Mutating a minibinder against an ASCH domain-containing protein

The target is an ASCH domain-containing protein from Lactobacillaceae, and the sequence used here may be just one domain of it.

Target sequence: MIMGLNHSQFLLMQQGDKSVEIRLNDRKRSFLKEGSLITFIDLKTDKKIEVIVKKIYKFKTFCELYKSFTSTEVGSATNDSLEKMVNDTYKIYSPAQERNFGVLAIRIRLIH

The starting design is a helical minibinder of 67 residues: SPELEKRLKEPEDVLRAIAENGMSDELIEAFRQAFAKVQDKIPARVLRKIAERKGVDFDLLMRKMGF

The site on the target includes a strand carrying Ile2, Met3 and Gly4, the stretch from Leu43 to Asp46, the basic residues Arg23 and Arg29, and a helix bearing Ile92. The binder meets it with its fourth and fifth helices and a short C-terminal tail. All structures and binding effects described here come from computation, not from experiment. Each candidate is made by mutating the running best, which at first is the starting design.

The first candidate has tyrosine in place of Lys64 and glutamine in place of Phe67. Carrying these, the modelled complex appears far less stable than the running best. Originally, Lys64 hydrogen-bonds to the backbone of target Ile92, while Phe67 rests against target Ile2, Met3, Gly4 and Leu43. The mutant has no reliable placement on the target, and the loss cannot be divided between its mutations.

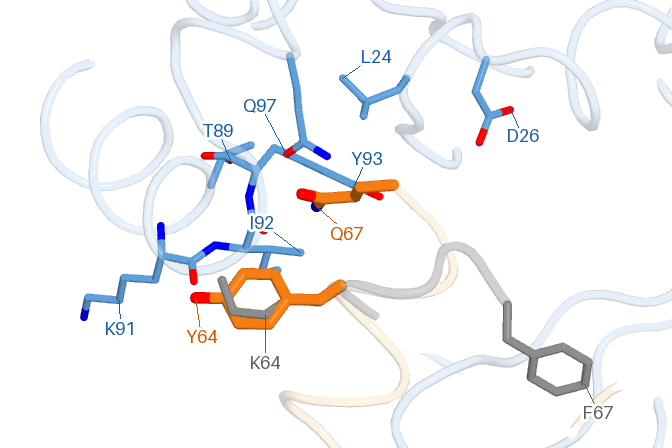
Tyrosine in place of Lys64 and glutamine in place of Phe67, overlaid on the earlier pose near target Ile92 and Tyr93, with old side chains gray, new ones orange and target residues blue. Each close-up shows one of several predicted models, with close polar atoms joined by dashes; the text goes by what most predictions agree on, which may be fewer bonds.

The next candidate has only glutamine in place of Phe67. Against the target, it is predicted to perform far worse than the running best. Again no dependable pose emerges, so this mutation is damaging by itself. Glutamine could in principle keep the main-chain hydrogen bonds from Phe67 to target Gly4 and Arg23, which suggests that the ring's hydrophobic packing is what seats the tail.

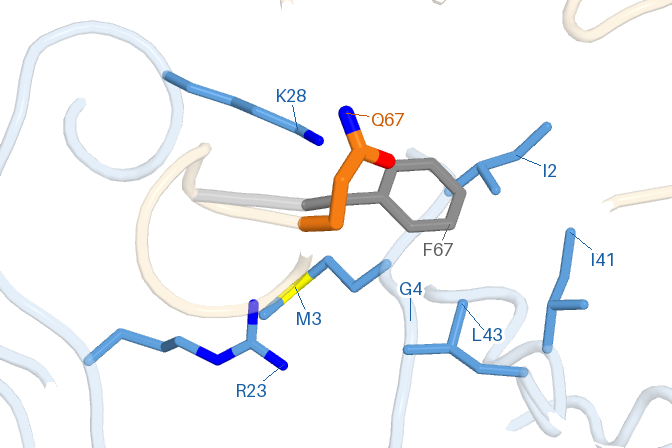
Glutamine in place of Phe67, with target Ile2, Met3, Gly4 and Leu43.

With arginine in place of Gly66 and glutamine in place of Phe67, predicted affinity is greatly reduced. The Gly66 backbone originally hydrogen-bonds to target Arg29, but the mutant's position is too uncertain for its contacts to be read. Whatever arginine might do alone, it does not compensate for the missing ring.

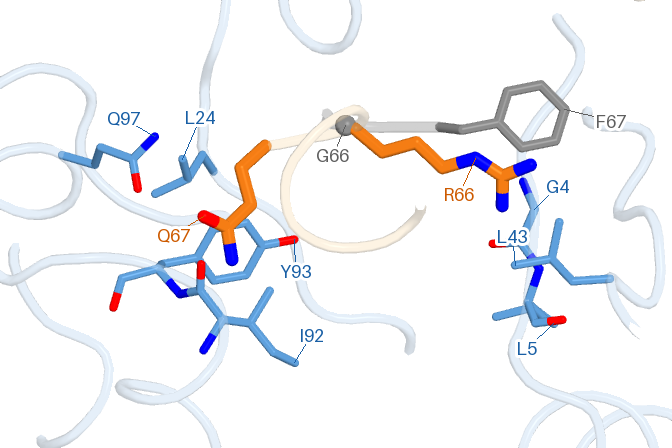
Arginine in place of Gly66 and glutamine in place of Phe67, overlaid on the earlier pose near target Gly4, Leu43 and Tyr93.

Carrying serine in place of Gln39 and histidine in place of Arg63, the modelled complex appears far less stable than the running best. Gln39 lies in a loop with no lasting target contact, whereas Arg63, in the fifth helix, leans on target Ile92 near the like-charged Arg23. That makes the histidine the likelier cause, although the mutations are not separated and the candidate finds no convincing pose.

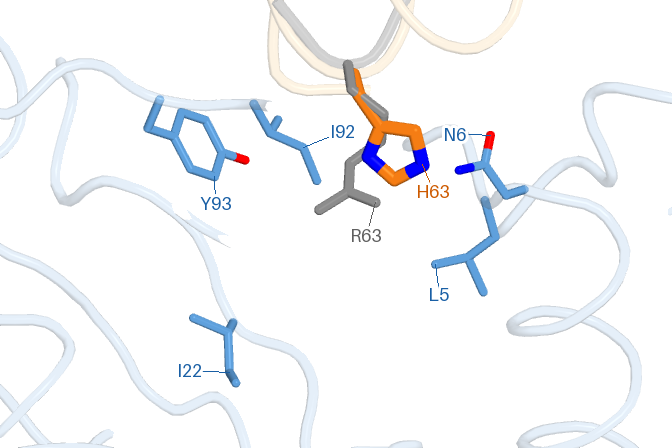
Histidine in place of Arg63, with target Asn6, Ile22, Ile92 and Tyr93.

A candidate with leucine in place of Glu5 and isoleucine in place of Ala44 is predicted to perform far better than the running best. Position 5, in the first helix, has no persistent target contact before or after. In the fourth helix, Ile44 keeps alanine's backbone hydrogen bond to target Asp46 and adds packing against target Ile41 and Leu43. A larger branched side chain covering this hydrophobic patch plausibly explains the gain, though Leu5 may contribute indirectly. Both mutations carry forward into the new running best.

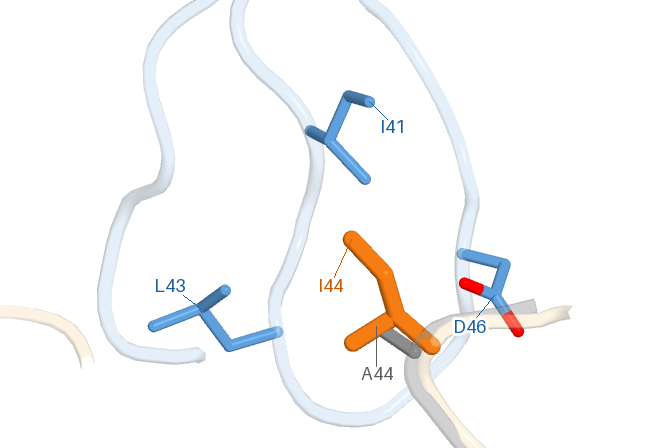
Isoleucine in place of Ala44, with target Ile41, Leu43 and Asp46.

With tyrosine in place of Phe58 and glycine in place of Arg63, computed affinity is reduced. Either ring at position 58 only grazes target Leu43. Gly63 gives up arginine's packing on target Ile92, merely brushing it and Tyr93. The hydrogen bonds from binder Lys64 to target Ile92 and from binder Gly66 to target Lys28, both present in the running best, also vanish. Glycine may loosen the end of the helix, although its effect is not isolated here.

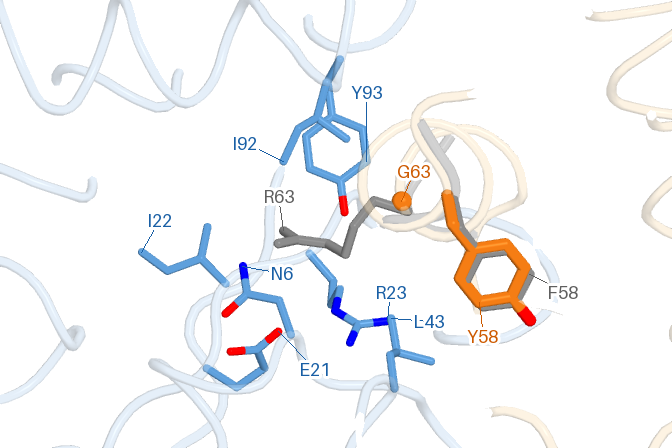
Tyrosine in place of Phe58 and glycine in place of Arg63, with target Leu43, Ile92 and Tyr93.

Carrying glutamate in place of Lys64, the complex is predicted to be less stable than the running best. Lysine donates a hydrogen bond to the backbone of target Ile92, which a charged carboxylate cannot do. Glu64 bonds to target Gln97 instead, and binder Arg63 gains packing on target Tyr93. These new contacts apparently do not repay the lost bond or the reversal of charge.

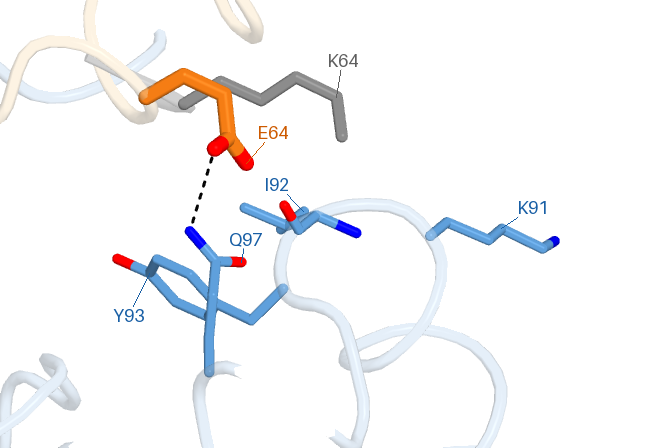
Glutamate in place of Lys64, with target Ile92, Tyr93 and Gln97.

Against the target, the candidate with histidine in place of Arg48 is predicted to perform better than the running best. Arg48, in the fourth helix, hydrogen-bonds to the backbone of target Leu43 and lies against Lys44. Histidine gives up that bond but packs against both residues, and binder Arg45 gains contact with target Thr45. A compact ring may fit this loop better than a long, flexible chain does. His48 joins Leu5 and Ile44 in the running best.

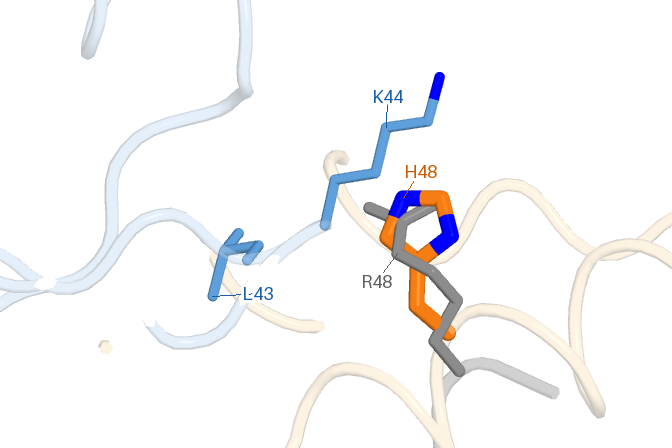
Histidine in place of Arg48, with target Leu43 and Lys44.

With glutamine in place of His48, expected affinity is reduced. Glutamine is polar and of similar length, yet it only skims target Leu43 and Lys44, where histidine sits snugly. Together with the arginine result, this suggests that the ring's shape matters more here than the ability to form hydrogen bonds.

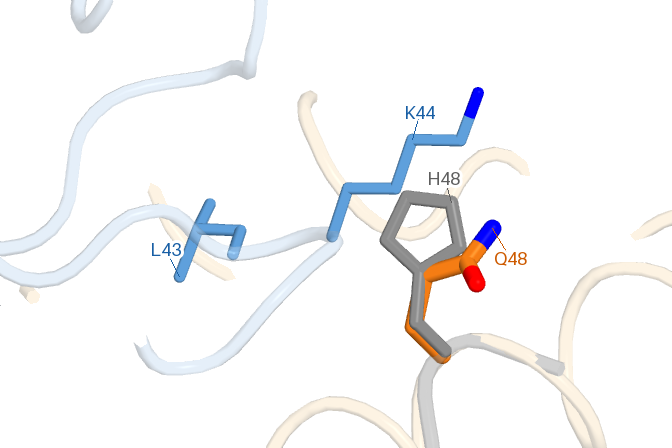
Glutamine in place of His48, with target Leu43 and Lys44.

Carrying glutamate in place of Arg63 and aspartate in place of Phe67, the modelled complex appears far less stable than the running best. In that design, Arg63 now forms a salt bridge with target Glu21, hydrogen-bonds to Tyr93, and packs against Arg23, Ile92 and Tyr93. The mutant cannot be placed with any certainty. Glutamate could repel target Glu21, and aspartate is a poor match for the hydrophobic surface under Phe67, so either or both may be responsible.

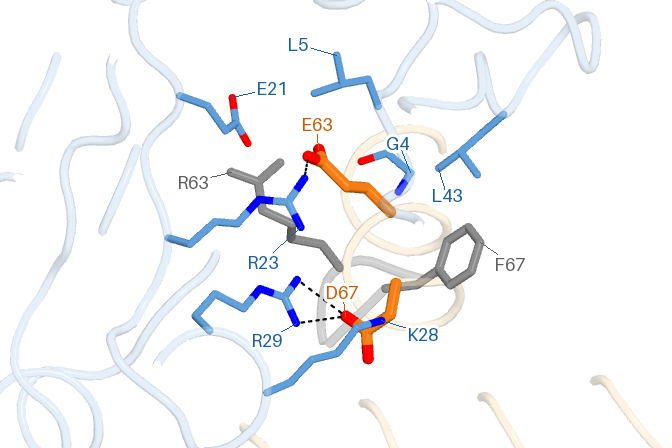
Glutamate in place of Arg63 and aspartate in place of Phe67, with target Gly4, Glu21, Arg23 and Leu43.

A candidate with lysine in place of Arg45 and arginine in place of His48 is predicted to perform far worse than the running best. Lys45 keeps the backbone hydrogen bond and packing with target Asp46, but loses the salt bridge to it and the contact with Thr45. Arg48 returns to its earlier contacts, giving up the packing on target Leu43, and binder Arg63 no longer rests on target Arg23. Undoing the histidine probably explains part of the drop, but this pair cannot show what lysine contributes.

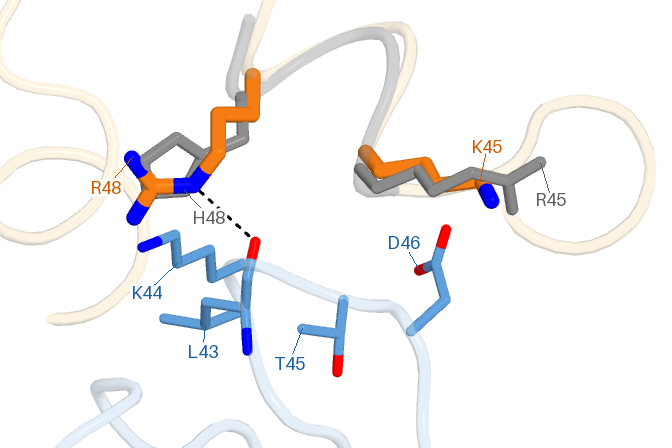
Lysine in place of Arg45 and arginine in place of His48, with target Leu43 through Asp46.

With tyrosine in place of Asp59, predicted affinity is reduced. Both side chains reach from the fifth helix to target Asn6, so the larger one gains no new partner. Meanwhile, binder His48 loses its packing on target Leu43. The extra bulk may shift the neighboring fit, but the contacts at position 59 itself do not explain the result.

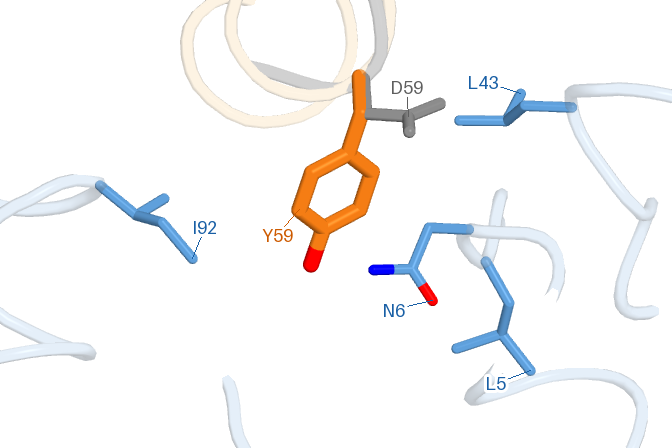
Tyrosine in place of Asp59, with target Leu5, Asn6, Leu43 and Ile92.

Carrying glutamine in place of Arg45 and leucine in place of Arg63, the computed complex appears less stable than the running best. Gln45 still lies against target Thr45 and Asp46, but the salt bridge goes, as do the backbone hydrogen bonds to Asp46 from binder positions 44 and 45. Leu63 contacts target Leu43 and Ile92 without arginine's polar links to Glu21 and Tyr93, and binder Asp59 also gains contact with target Leu43. The new packing seems not to offset the polar losses, though neither mutation can be singled out.

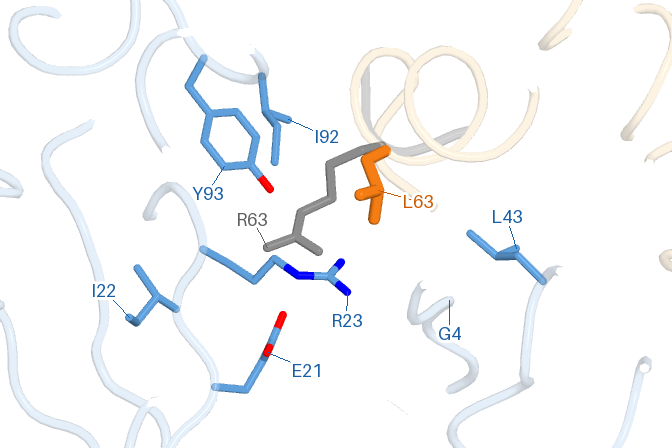
Leucine in place of Arg63, with target Glu21, Leu43, Ile92 and Tyr93.

Against the target, the candidate with valine in place of Arg63 is expected to perform worse than the running best. Valine retains packing on target Ile92 and Tyr93, and binder Asp59 again picks up target Leu43. Gone are the salt bridge to target Glu21, the hydrogen bond to Tyr93 and the contact with Arg23. Arginine's reach and polar tip thus seem worth the cost of a nearby positive charge, although valine's low helix propensity could also matter.

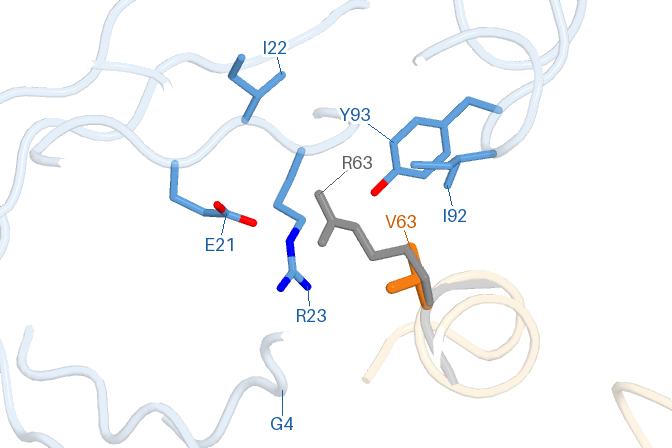
Valine in place of Arg63, with target Glu21, Arg23, Ile92 and Tyr93.

With asparagine in place of both Lys64 and Gly66, predicted affinity is greatly reduced. The shorter Asn64 loses the hydrogen bond to target Ile92. Asn66 keeps the backbone bond to target Arg29 and loses the one to Lys28, while adding hydrogen bonds to Asp26 and Tyr93 and packing on Arg29 and Tyr93. Next door, binder Phe67 slips off target Ile2. Glycine may permit a tail shape that seats the ring, but the change at position 64 confounds that reading. New contacts alone do not guarantee a better design.

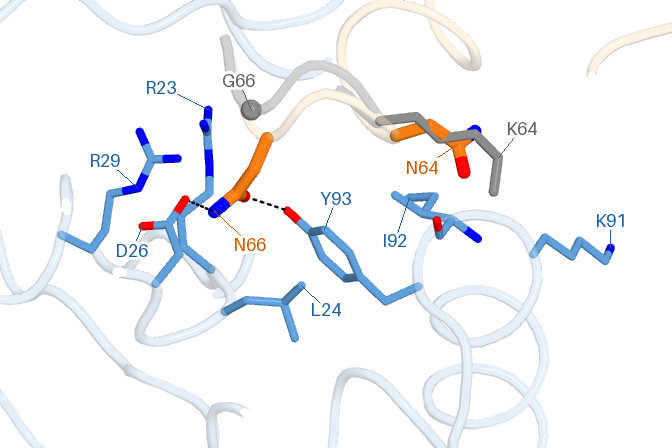
Asparagine in place of Lys64 and Gly66, with target Asp26, Arg29, Ile92 and Tyr93.

Carrying only lysine in place of Arg45, the modelled complex appears about as stable as the running best. Lysine preserves the packing on target Thr45 and Asp46 and the backbone hydrogen bond to Asp46, so the missing salt bridge seems dispensable. The large loss when this mutation accompanied Arg48 therefore probably reflects the removal of histidine, perhaps worsened by the combination. The running best keeps Arg45.

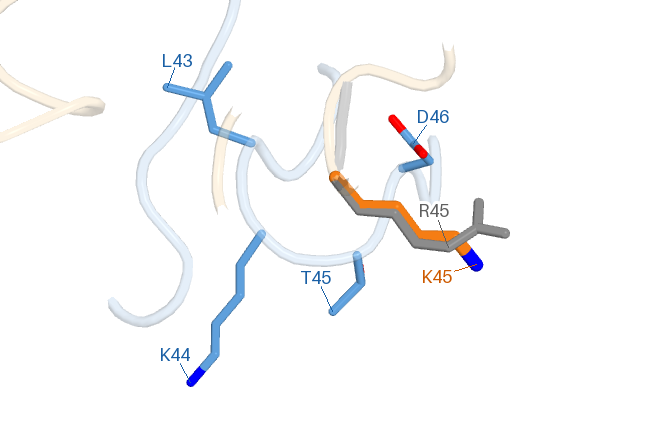
Lysine in place of Arg45, with target Thr45 and Asp46.

A candidate with tyrosine in place of Gly66 and asparagine in place of Phe67 is predicted to perform far worse than the running best. The original tail lies against the target's first strand and bonds to Gly4, Arg23, Lys28 and Arg29, whereas this candidate has no trustworthy pose. That matches every other replacement of Phe67, leaving the tyrosine's own effect unknown.

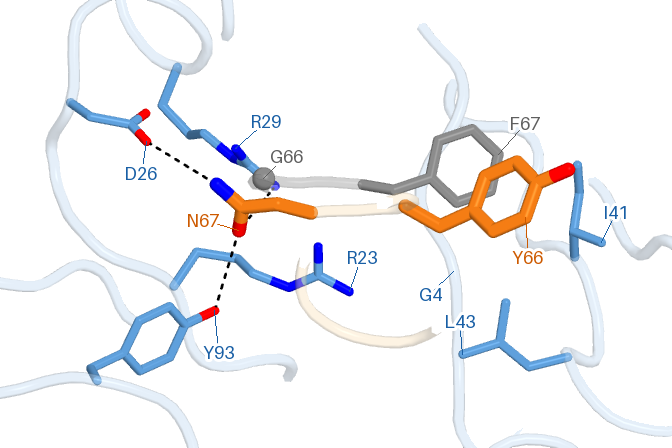
Tyrosine in place of Gly66 and asparagine in place of Phe67, with target Gly4, Arg23, Arg29 and Leu43.

The best design overall has leucine in place of Glu5, isoleucine in place of Ala44 and histidine in place of Arg48. It is predicted to bind far better than the starting design, and its interface is modelled with confidence.

Final sequence: SPELLKRLKEPEDVLRAIAENGMSDELIEAFRQAFAKVQDKIPIRVLHKIAERKGVDFDLLMRKMGF

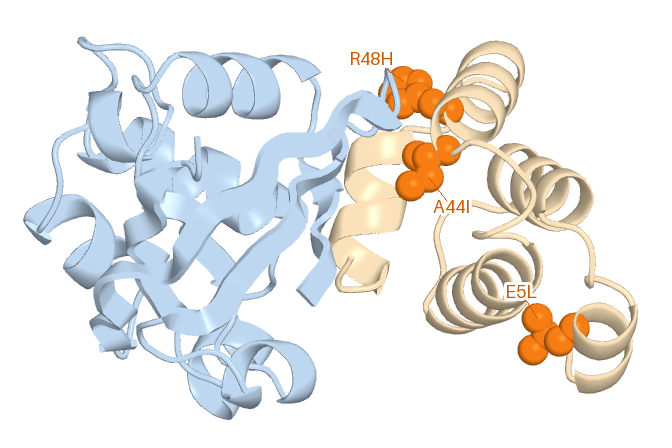
The whole final complex, with the target pale blue, the binder pale orange and the side chains that differ from the start as orange spheres.

The predictions favor a binder that packs closely around target Leu43. Phenylalanine at binder position 67 appears to anchor the tail between that residue and the target's first strand. Histidine at 48 suits target Leu43 and Lys44 better than arginine or glutamine does, and hydrophobic isoleucine at 44 covers target Ile41 and Leu43, although its benefit is seen only together with binder Leu5. Around this core, the favored binder residues are arginine or lysine at 45 beside target Asp46, arginine at 63 reaching target Glu21 and Tyr93, and lysine at 64 bonding to the backbone of target Ile92. Glycine is the cautious choice at binder position 66, which is never mutated alone.

Above all, the predictions argue against a polar or charged replacement for the binder's Phe67. They also disfavor exchanging its Arg63 for a shorter side chain, reversing the charge at 64, and putting a bulky tyrosine at 59.